Minibinder swaps against an alphaproteobacterial nucleotide-binding domain-containing protein

Target sequence: MHQPTVLRSLHLQSPTWQNAEHVSRNVQVFAEYCSSQYSITRHRISSGEALPPRGGLWFDVRVNKFQTVPNDCYVRWRITNTGAVAMALNKGCGGFEKPIDAYRRWESLEYRGVHMAEAFIIRKADNRLVGFSDPFYVVIQ

Starting binder, 66 residues: DELEDYFFMVQSLLDVDPDDPEAIREIEAQYGKAAVAAVRALIAKGRAAGKSKDEIENELMRKAMQ

Folding the sequences together gives this model.
């Protein structure tokens, strides 16, 4: 119970951006399960859905429900891994990660526990945060 | 939810090679031939008009949300 709180506290230090004058919360994370990163077949999953410790997820992000992130912004992802195995392997805390394909990010499902993905949308012109998502919960069993 | 299903179908069709019949058949198995054919036609029209992937997606989703 204590590990997720401690990780969140440690994780929140030192983003490279400041807030813009208005920061939107109308930012939605979507995820699809794939047996491998390049699989053609993709299965949508809901936040909090239980998944096995194999294969992975493609995370994507939209604003205002289903609209694309404007091209004058960039995206950063924060993946927070919890559980005793992740902590023992020093994998429990993630920094801000770049997308891998357009705004999308791939993450392998490796460690049992409750994990989170968060998307941050930053305006390129002044490097200010203009939106961020609620956590998307990943439950690996 | 019908809008979420439509969103994922559109994403799948925008992400695959439109000339890859195996990929198209897999998407058809998931969403149905008629729905896939309709979206493919709209994507093809957008591409012929020189629209980007994002422009096509945003138009399709805006119409679906109306």
């Amino acid at each position: 119970m204590h590990q997720p709180t401690v990780l969140r506290s440690l994780h929140l230090q030192s983003p490279t951006w400041q807030n813009a004058e208005h920061v939107s919360r109308n930012v939605q994370v979507f995820a699809e399960y794939c047996s491998s990163q390049y699989s053609i077949t993709r299965h949508r999953i809901s936040s909090g859905e239980a998944l096995p410790p194999r294969g992975g997820l493609w995370f994507d992000v939209r604003v205002n429900k289903f609209q694309t992130v404007p091209n004058d912004c960039y995206v950063r992802w924060r993946i927070t891994n919890t559980g005793a195995v992740a902590m023992a392997l020093n994998k429990g805390c993630g920094g801000f990660e770049k997308p891998i394909d357009a705004y999308r990010r791939w993450e392998s499902l490796e460690y049992r526990g409750v994990h989170m993905a968060e998307a941050f949308i930053i305006r390129k012109a002044d490097n200010r945060l203009v939106g961020f998502s609620d956590p998307f919960y990943v439950v690996i069993q | 939810d019908e809008l979420e299903d439509y969103f994922f179908m559109v994403q799948s069709l925008l992400d695959v090679d439109p000339d890859d019949p195996e990929a198209i058949r897999e998407i058809e198995a998931q969403y149905g031939k008629a729905a896939v054919a309709a979206v493919r036609a709209l994507i093809a029209k957008g591409r012929a008009a020189g629209k980007s992937k994002d422009e096509i997606e945003n138009e399709l989703m805006r119409k679906a949300m109306q």

The site on the target comprised strand residues F30, A31, E32, D60 and R62, with loop residues I40 to R44, K65 to T68 and R104. The helical binder faced it mainly through helices 1 and 4. All structures and binding effects described here came from computational prediction, not from experiments. Each mutant carried swaps in the binder and was compared with the reference, the best design up to that point.

The first mutant was S12R, in helix 1, where serine only grazed target E32 and R42. The swap seemed to enhance predicted affinity, and the mutant became the reference. The arginine hydrogen-bonded to the target's I40 backbone and lay against R42, while binder D15 lost its salt bridge to R42. The longer reach probably outweighed the cost of bringing positive charges together.

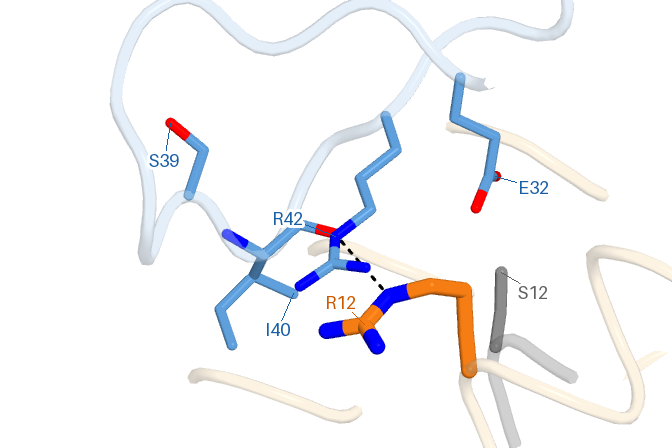
S12R near target E32, S39, I40 and R42, with the old side chain gray, the new one orange and target residues blue. In every panel, a dashed line is a polar contact in that particular model; the discussion ignores those that don't recur across predictions.

R12S/D54N reversed that swap and changed a helix 4 aspartate that rested on target T68. The prediction was that binding would be compromised. N54 still met T68, but S12 merely brushed R42, and binder D15 switched from target R104 back to R42. Losing the arginine was a plausible cause, although D54N was never tested alone.

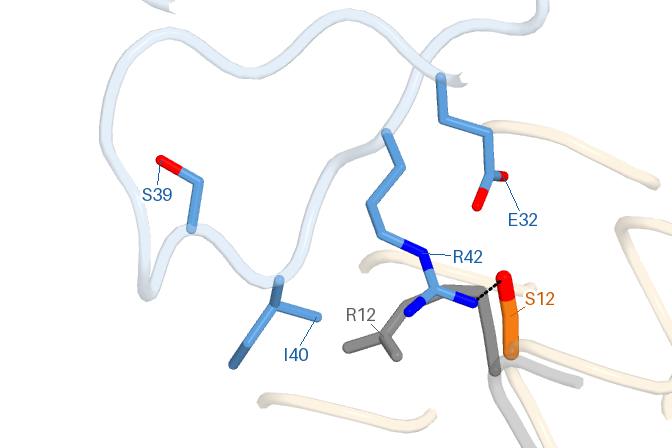
R12S with target E32, S39, I40 and R42.

M65E replaced a helix 4 methionine that lay against target K65 and F66. It boosted predicted affinity and was carried forward. The glutamate kept only the F66 contact. An acid may have suited the neighborhood of the target's lysine, but no salt bridge appeared, so the contacts did not explain the gain.

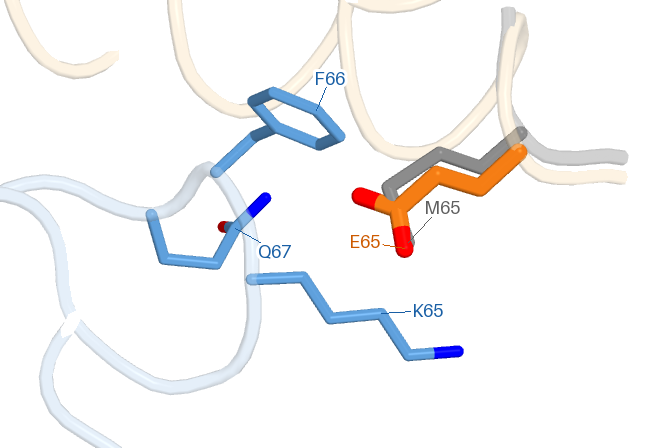
M65E with target K65, F66 and Q67.

E4K reversed the charge of a helix 1 residue that packed against target F30, R44 and F66 and formed a salt bridge with R44. It seemed to leave computed affinity about intact, and the reference stayed. Lysine kept the packing without the salt bridge, and binder D1 lost a backbone hydrogen bond to R44. The side chain's length apparently mattered more than its charge.

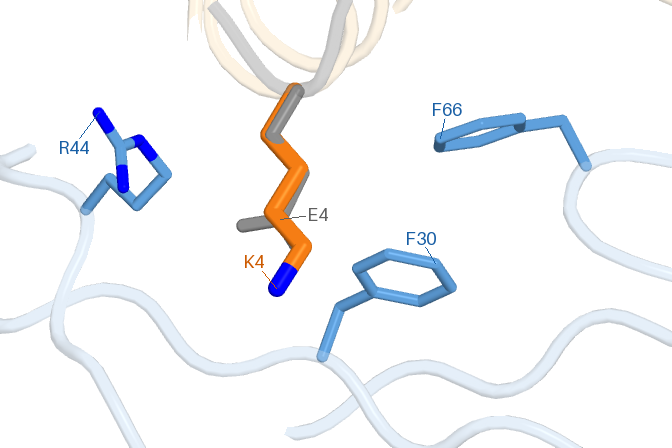
E4K with target F30, R44 and F66.

F8W enlarged the helix 1 ring that sat against target F30, E32 and R44. Binding was expected to be severely compromised. Tryptophan touched the same residues, but binder E4 came away from F30 and lost its packing on R44, and the D1 hydrogen bond disappeared. The bigger ring probably crowded its neighbors out of position.

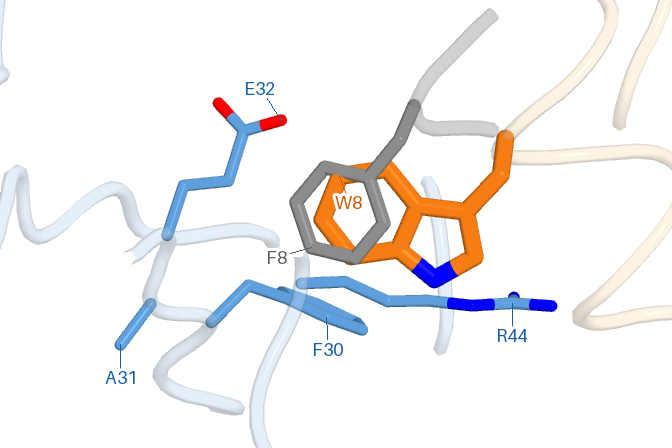
F8W with target F30, A31, E32 and R44.

E57A/N58Q changed adjacent residues in helix 4. E57 had a salt bridge to target R62 and touched T68, while N58 lay against Q67 and T68 and hydrogen-bonded to both the backbone and side chain of T68. The pair sharply reduced predicted affinity. A57 made no lasting contact, Q58 hardly reached T68, and the binder's own R62 let go of target Q67. Glutamine may have been too long for asparagine's hydrogen bonds, though the two swaps were not separated.

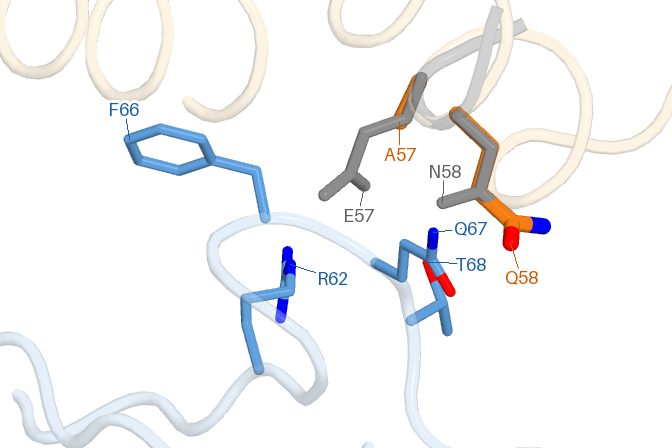
E57A/N58Q with target R62, F66, Q67 and T68.

R12Y put an aromatic ring in place of the arginine that reached the target's I40 backbone and R42. It seemed to diminish modelled affinity greatly. No reliable binding arrangement emerged, so there were no new contacts to explain the loss.

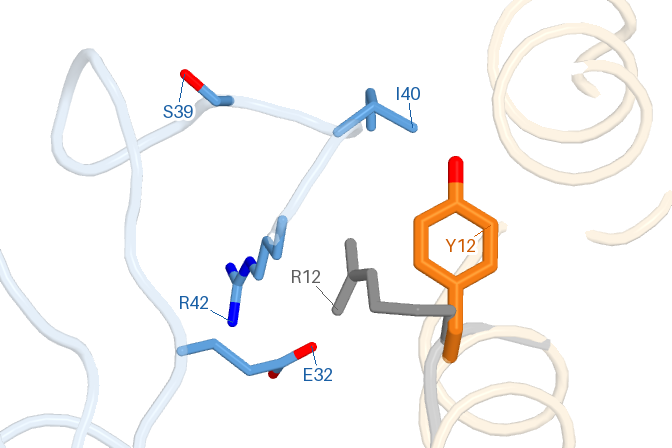
R12Y, overlaid on the reference's pose, with target E32, S39, I40 and R42.

D15E/E26D lengthened one acid and shortened another. D15, in helix 1, paired with target R104, and E26, in helix 2, touched I40 and hydrogen-bonded to T41. Binding would probably be weakened, according to the prediction. E15 paired with R42 instead, D26 held no steady contact, and binder R12 and Q30 lost their packing and backbone hydrogen bond, respectively, at target R42. With charges unchanged, reach was the likely issue at one or both positions.

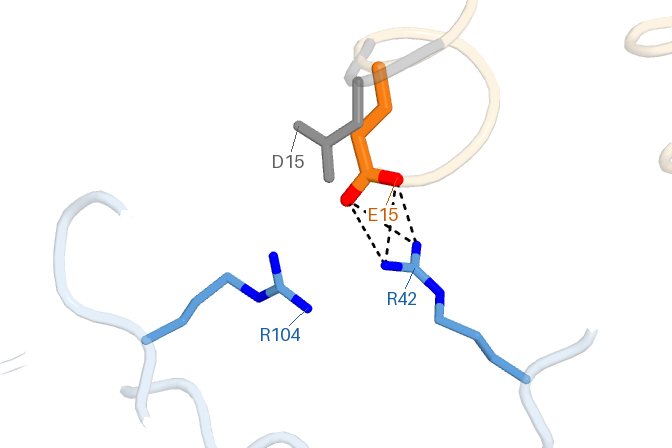
D15E with target R42 and R104.

A34D altered a helix 3 alanine that had no persistent contact with the target. The mutation largely spared predicted affinity and was not adopted. Aspartate made no contact either, presumably because the position lay outside the interface.

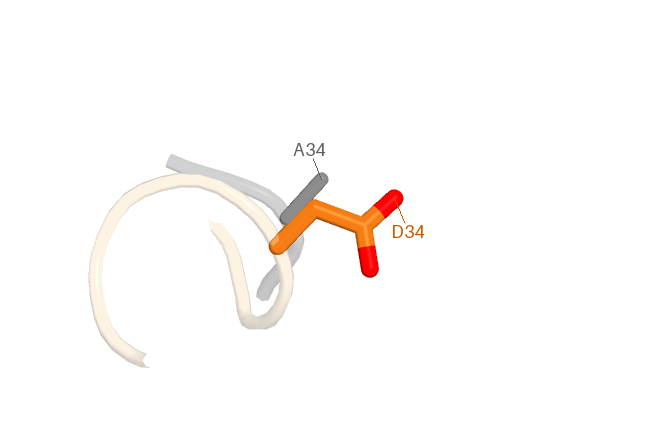
A34D, with no target residue close enough to be drawn.

F7E/E65W replaced the helix 1 phenylalanine lying against target F30, R62 and F66, along with the glutamate touching F66. Predicted affinity seemed to fall steeply, and the model could not place the binder with confidence. Putting a charge against the target's aromatic rings was a likely penalty, but the added bulk at position 65 could also have contributed.

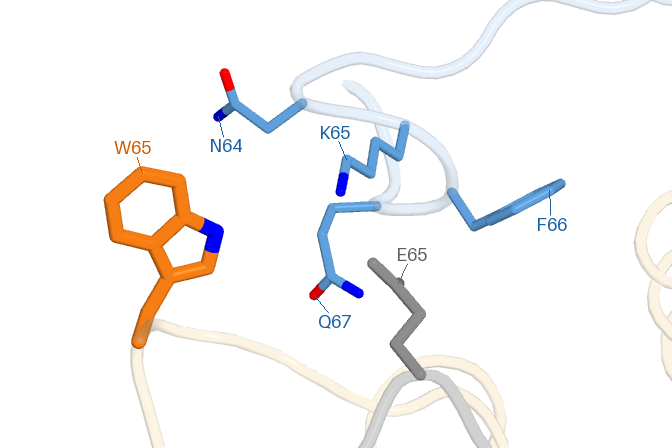
E65W, overlaid on the reference's pose, with target N64, K65, F66 and Q67.

F7E/E57V combined the same F7 swap with removal of the glutamate that bridged to target R62 and touched T68. Binding was again expected to be badly compromised, with no dependable pose. F7E was common to both mutants, which pointed to a need for the ring without isolating it.

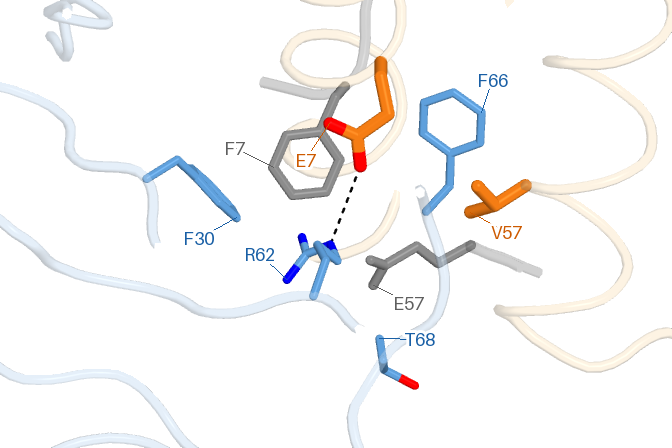
F7E/E57V with target F30, R62, F66 and T68.

V16I/E57S changed a loop valine that grazed target I40 and, once more, the glutamate at target R62 and T68. The pair boosted predicted affinity and became the reference. I16 and S57 made only faint contact, with I40 and R62 respectively. Elsewhere, binder A23 and I27 settled against I40, R12 traded its I40 backbone hydrogen bond for a salt bridge to target E32, and D1 lost its backbone bond to R44. A small repositioning may have produced the gain, which could not be assigned to either swap. The E57 salt bridge was evidently dispensable here, making N58Q the stronger suspect in the earlier E57A/N58Q mutant.

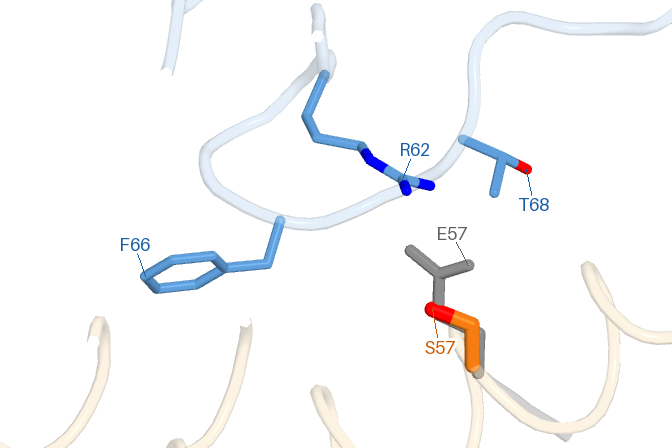
E57S with target R62, F66 and T68.

R12Y was then made in the new reference, where the arginine paired with target E32 and lay against R42. It seemed to diminish predicted affinity, though less drastically than before. Tyrosine touched R42 and hydrogen-bonded to the I40 backbone, but the E32 salt bridge was gone, and binder A23, E26 and I27 left I40 as E22 moved onto it. A neutral ring apparently could not stand in for a flexible, charged chain.

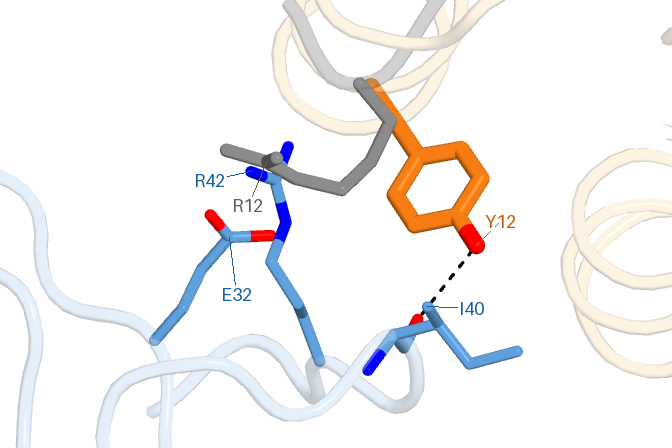
R12Y with target E32, I40 and R42.

F8W was also repeated, with the phenylalanine still seated against target F30, E32 and R44. The model again indicated that binding would be far poorer. Tryptophan additionally reached target A31, but binder E4 lost its R44 salt bridge and F66 contact, and A23 left I40. In both backgrounds, the extra bulk appeared to come at its neighbors' expense.

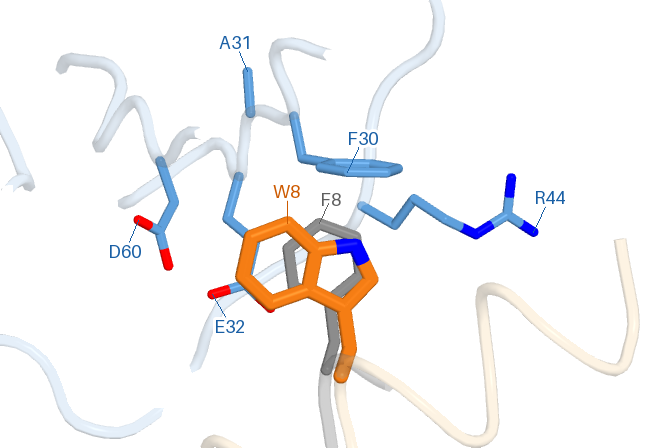
F8W with target F30, A31, E32, R44 and D60.

R12S/E65M restored two starting residues, removing the arginine at target E32 and R42 and the glutamate at F66. The combination compromised predicted affinity. S12 hydrogen-bonded to R42 but had no salt bridge to E32, and M65 lay against target K65 and F66 again. The result agreed with the separate gains from S12R and M65E, without showing which reversal cost more.

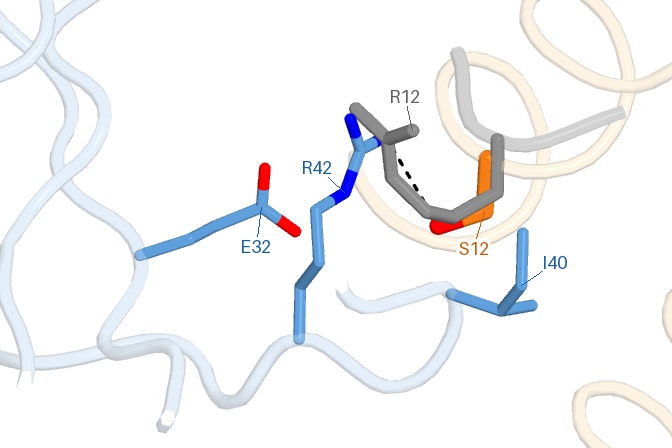
R12S with target E32, I40 and R42.

F8S/Q30Y shrank the ring at target F30, E32 and R44 and replaced the helix 2 glutamine that hydrogen-bonded to the R42 backbone. Computed affinity seemed to drop heavily. S8 lost F30 and scarcely reached E32 or R44, while Y30 rested on target H43 without the hydrogen bond. A gap at position 8 was a likely cause, though both swaps removed interactions.

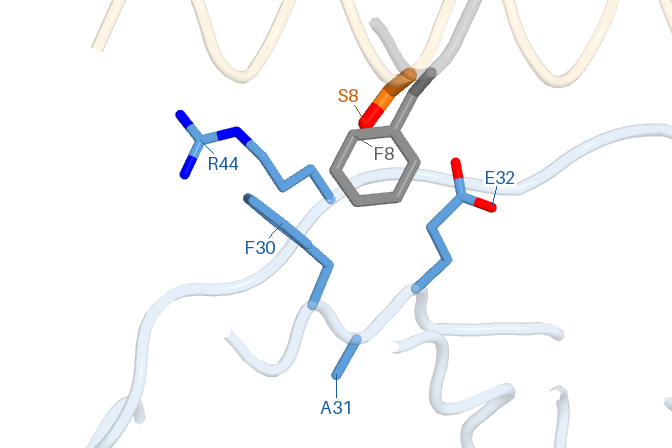
F8S with target F30, A31, E32 and R44.

E4D shortened the glutamate that spanned target F30, R44 and F66 and paired with R44. Binding was predicted to suffer. Aspartate gave up those contacts for a salt bridge to target R62. Binder Q11 lost its hydrogen bond to that arginine, R12 lost E32, and N58 no longer packed against T68. Together with the tolerated lysine, this suggested that position 4 depended on a long chain more than on negative charge.

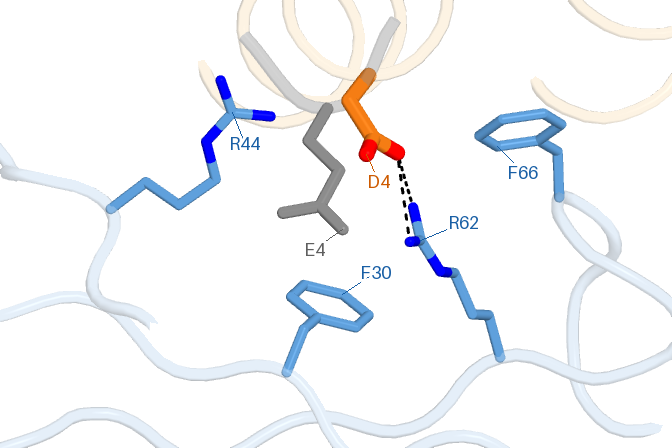
E4D with target F30, R44, R62 and F66.

E4W/F8I changed the same glutamate and the phenylalanine that shared target F30 and R44 with it. The pair greatly lowered predicted affinity. W4 kept the packing and added target Q28 but had no salt bridge, and I8 touched the same residues as F8. Binder R12 lost E32, and A23 and I27 lost I40. A bulky ring, a branched chain or both may have shifted how the binder sat.

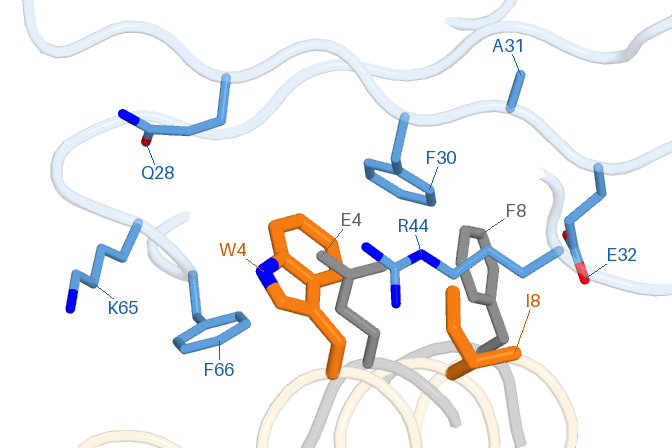
E4W/F8I with target Q28, F30, A31, E32, R44, K65 and F66.

The best design overall was therefore the last reference, S12R/V16I/E57S/M65E. It was predicted to bind far better than the start, with a confidently modelled interface.

Final binder: DELEDYFFMVQRLLDIDPDDPEAIREIEAQYGKAAVAAVRALIAKGRAAGKSKDEISNELMRKAEQ

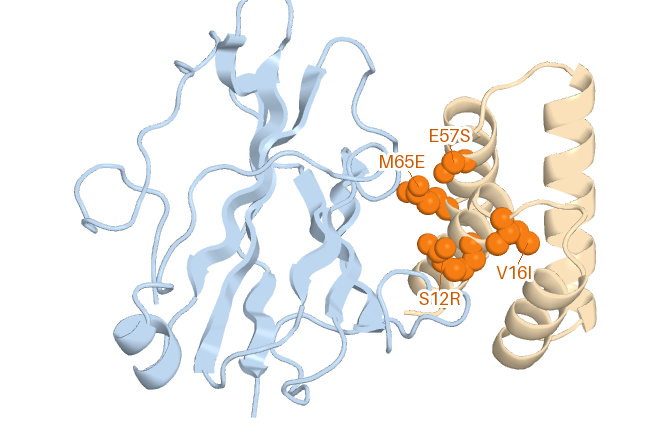
The final complex, with the target pale blue, the binder pale orange and side chains that differ from the start as orange spheres.

The predictions favored a nonpolar core on target F30 and F66, supplied by binder F7 and F8 with L3 and M61. Phenylalanine suited position 8 best of the residues tried, and position 4 needed a long, flexible chain such as glutamate or lysine. Around this core, the favored design set binder acids D1, E4 and D5 against target R44, D15 against R104, and arginine at position 12 against E32. Binder A23, E26 and I27 covered target I40. Hydrogen bonds ran from binder Q11 to target R62, E26 to T41, Q30 to the R42 backbone, N58 to T68 and binder R62 to Q67. Glutamate was preferred to methionine at position 65, and position 57 did not need a salt bridge.

The predictions argued most directly against tryptophan at position 8, aspartate at 4 and tyrosine or serine at 12. On the weaker evidence of paired swaps, they also disfavored a charge at 7, a small residue at 8 and changes in side-chain length at 15, 26 or 58.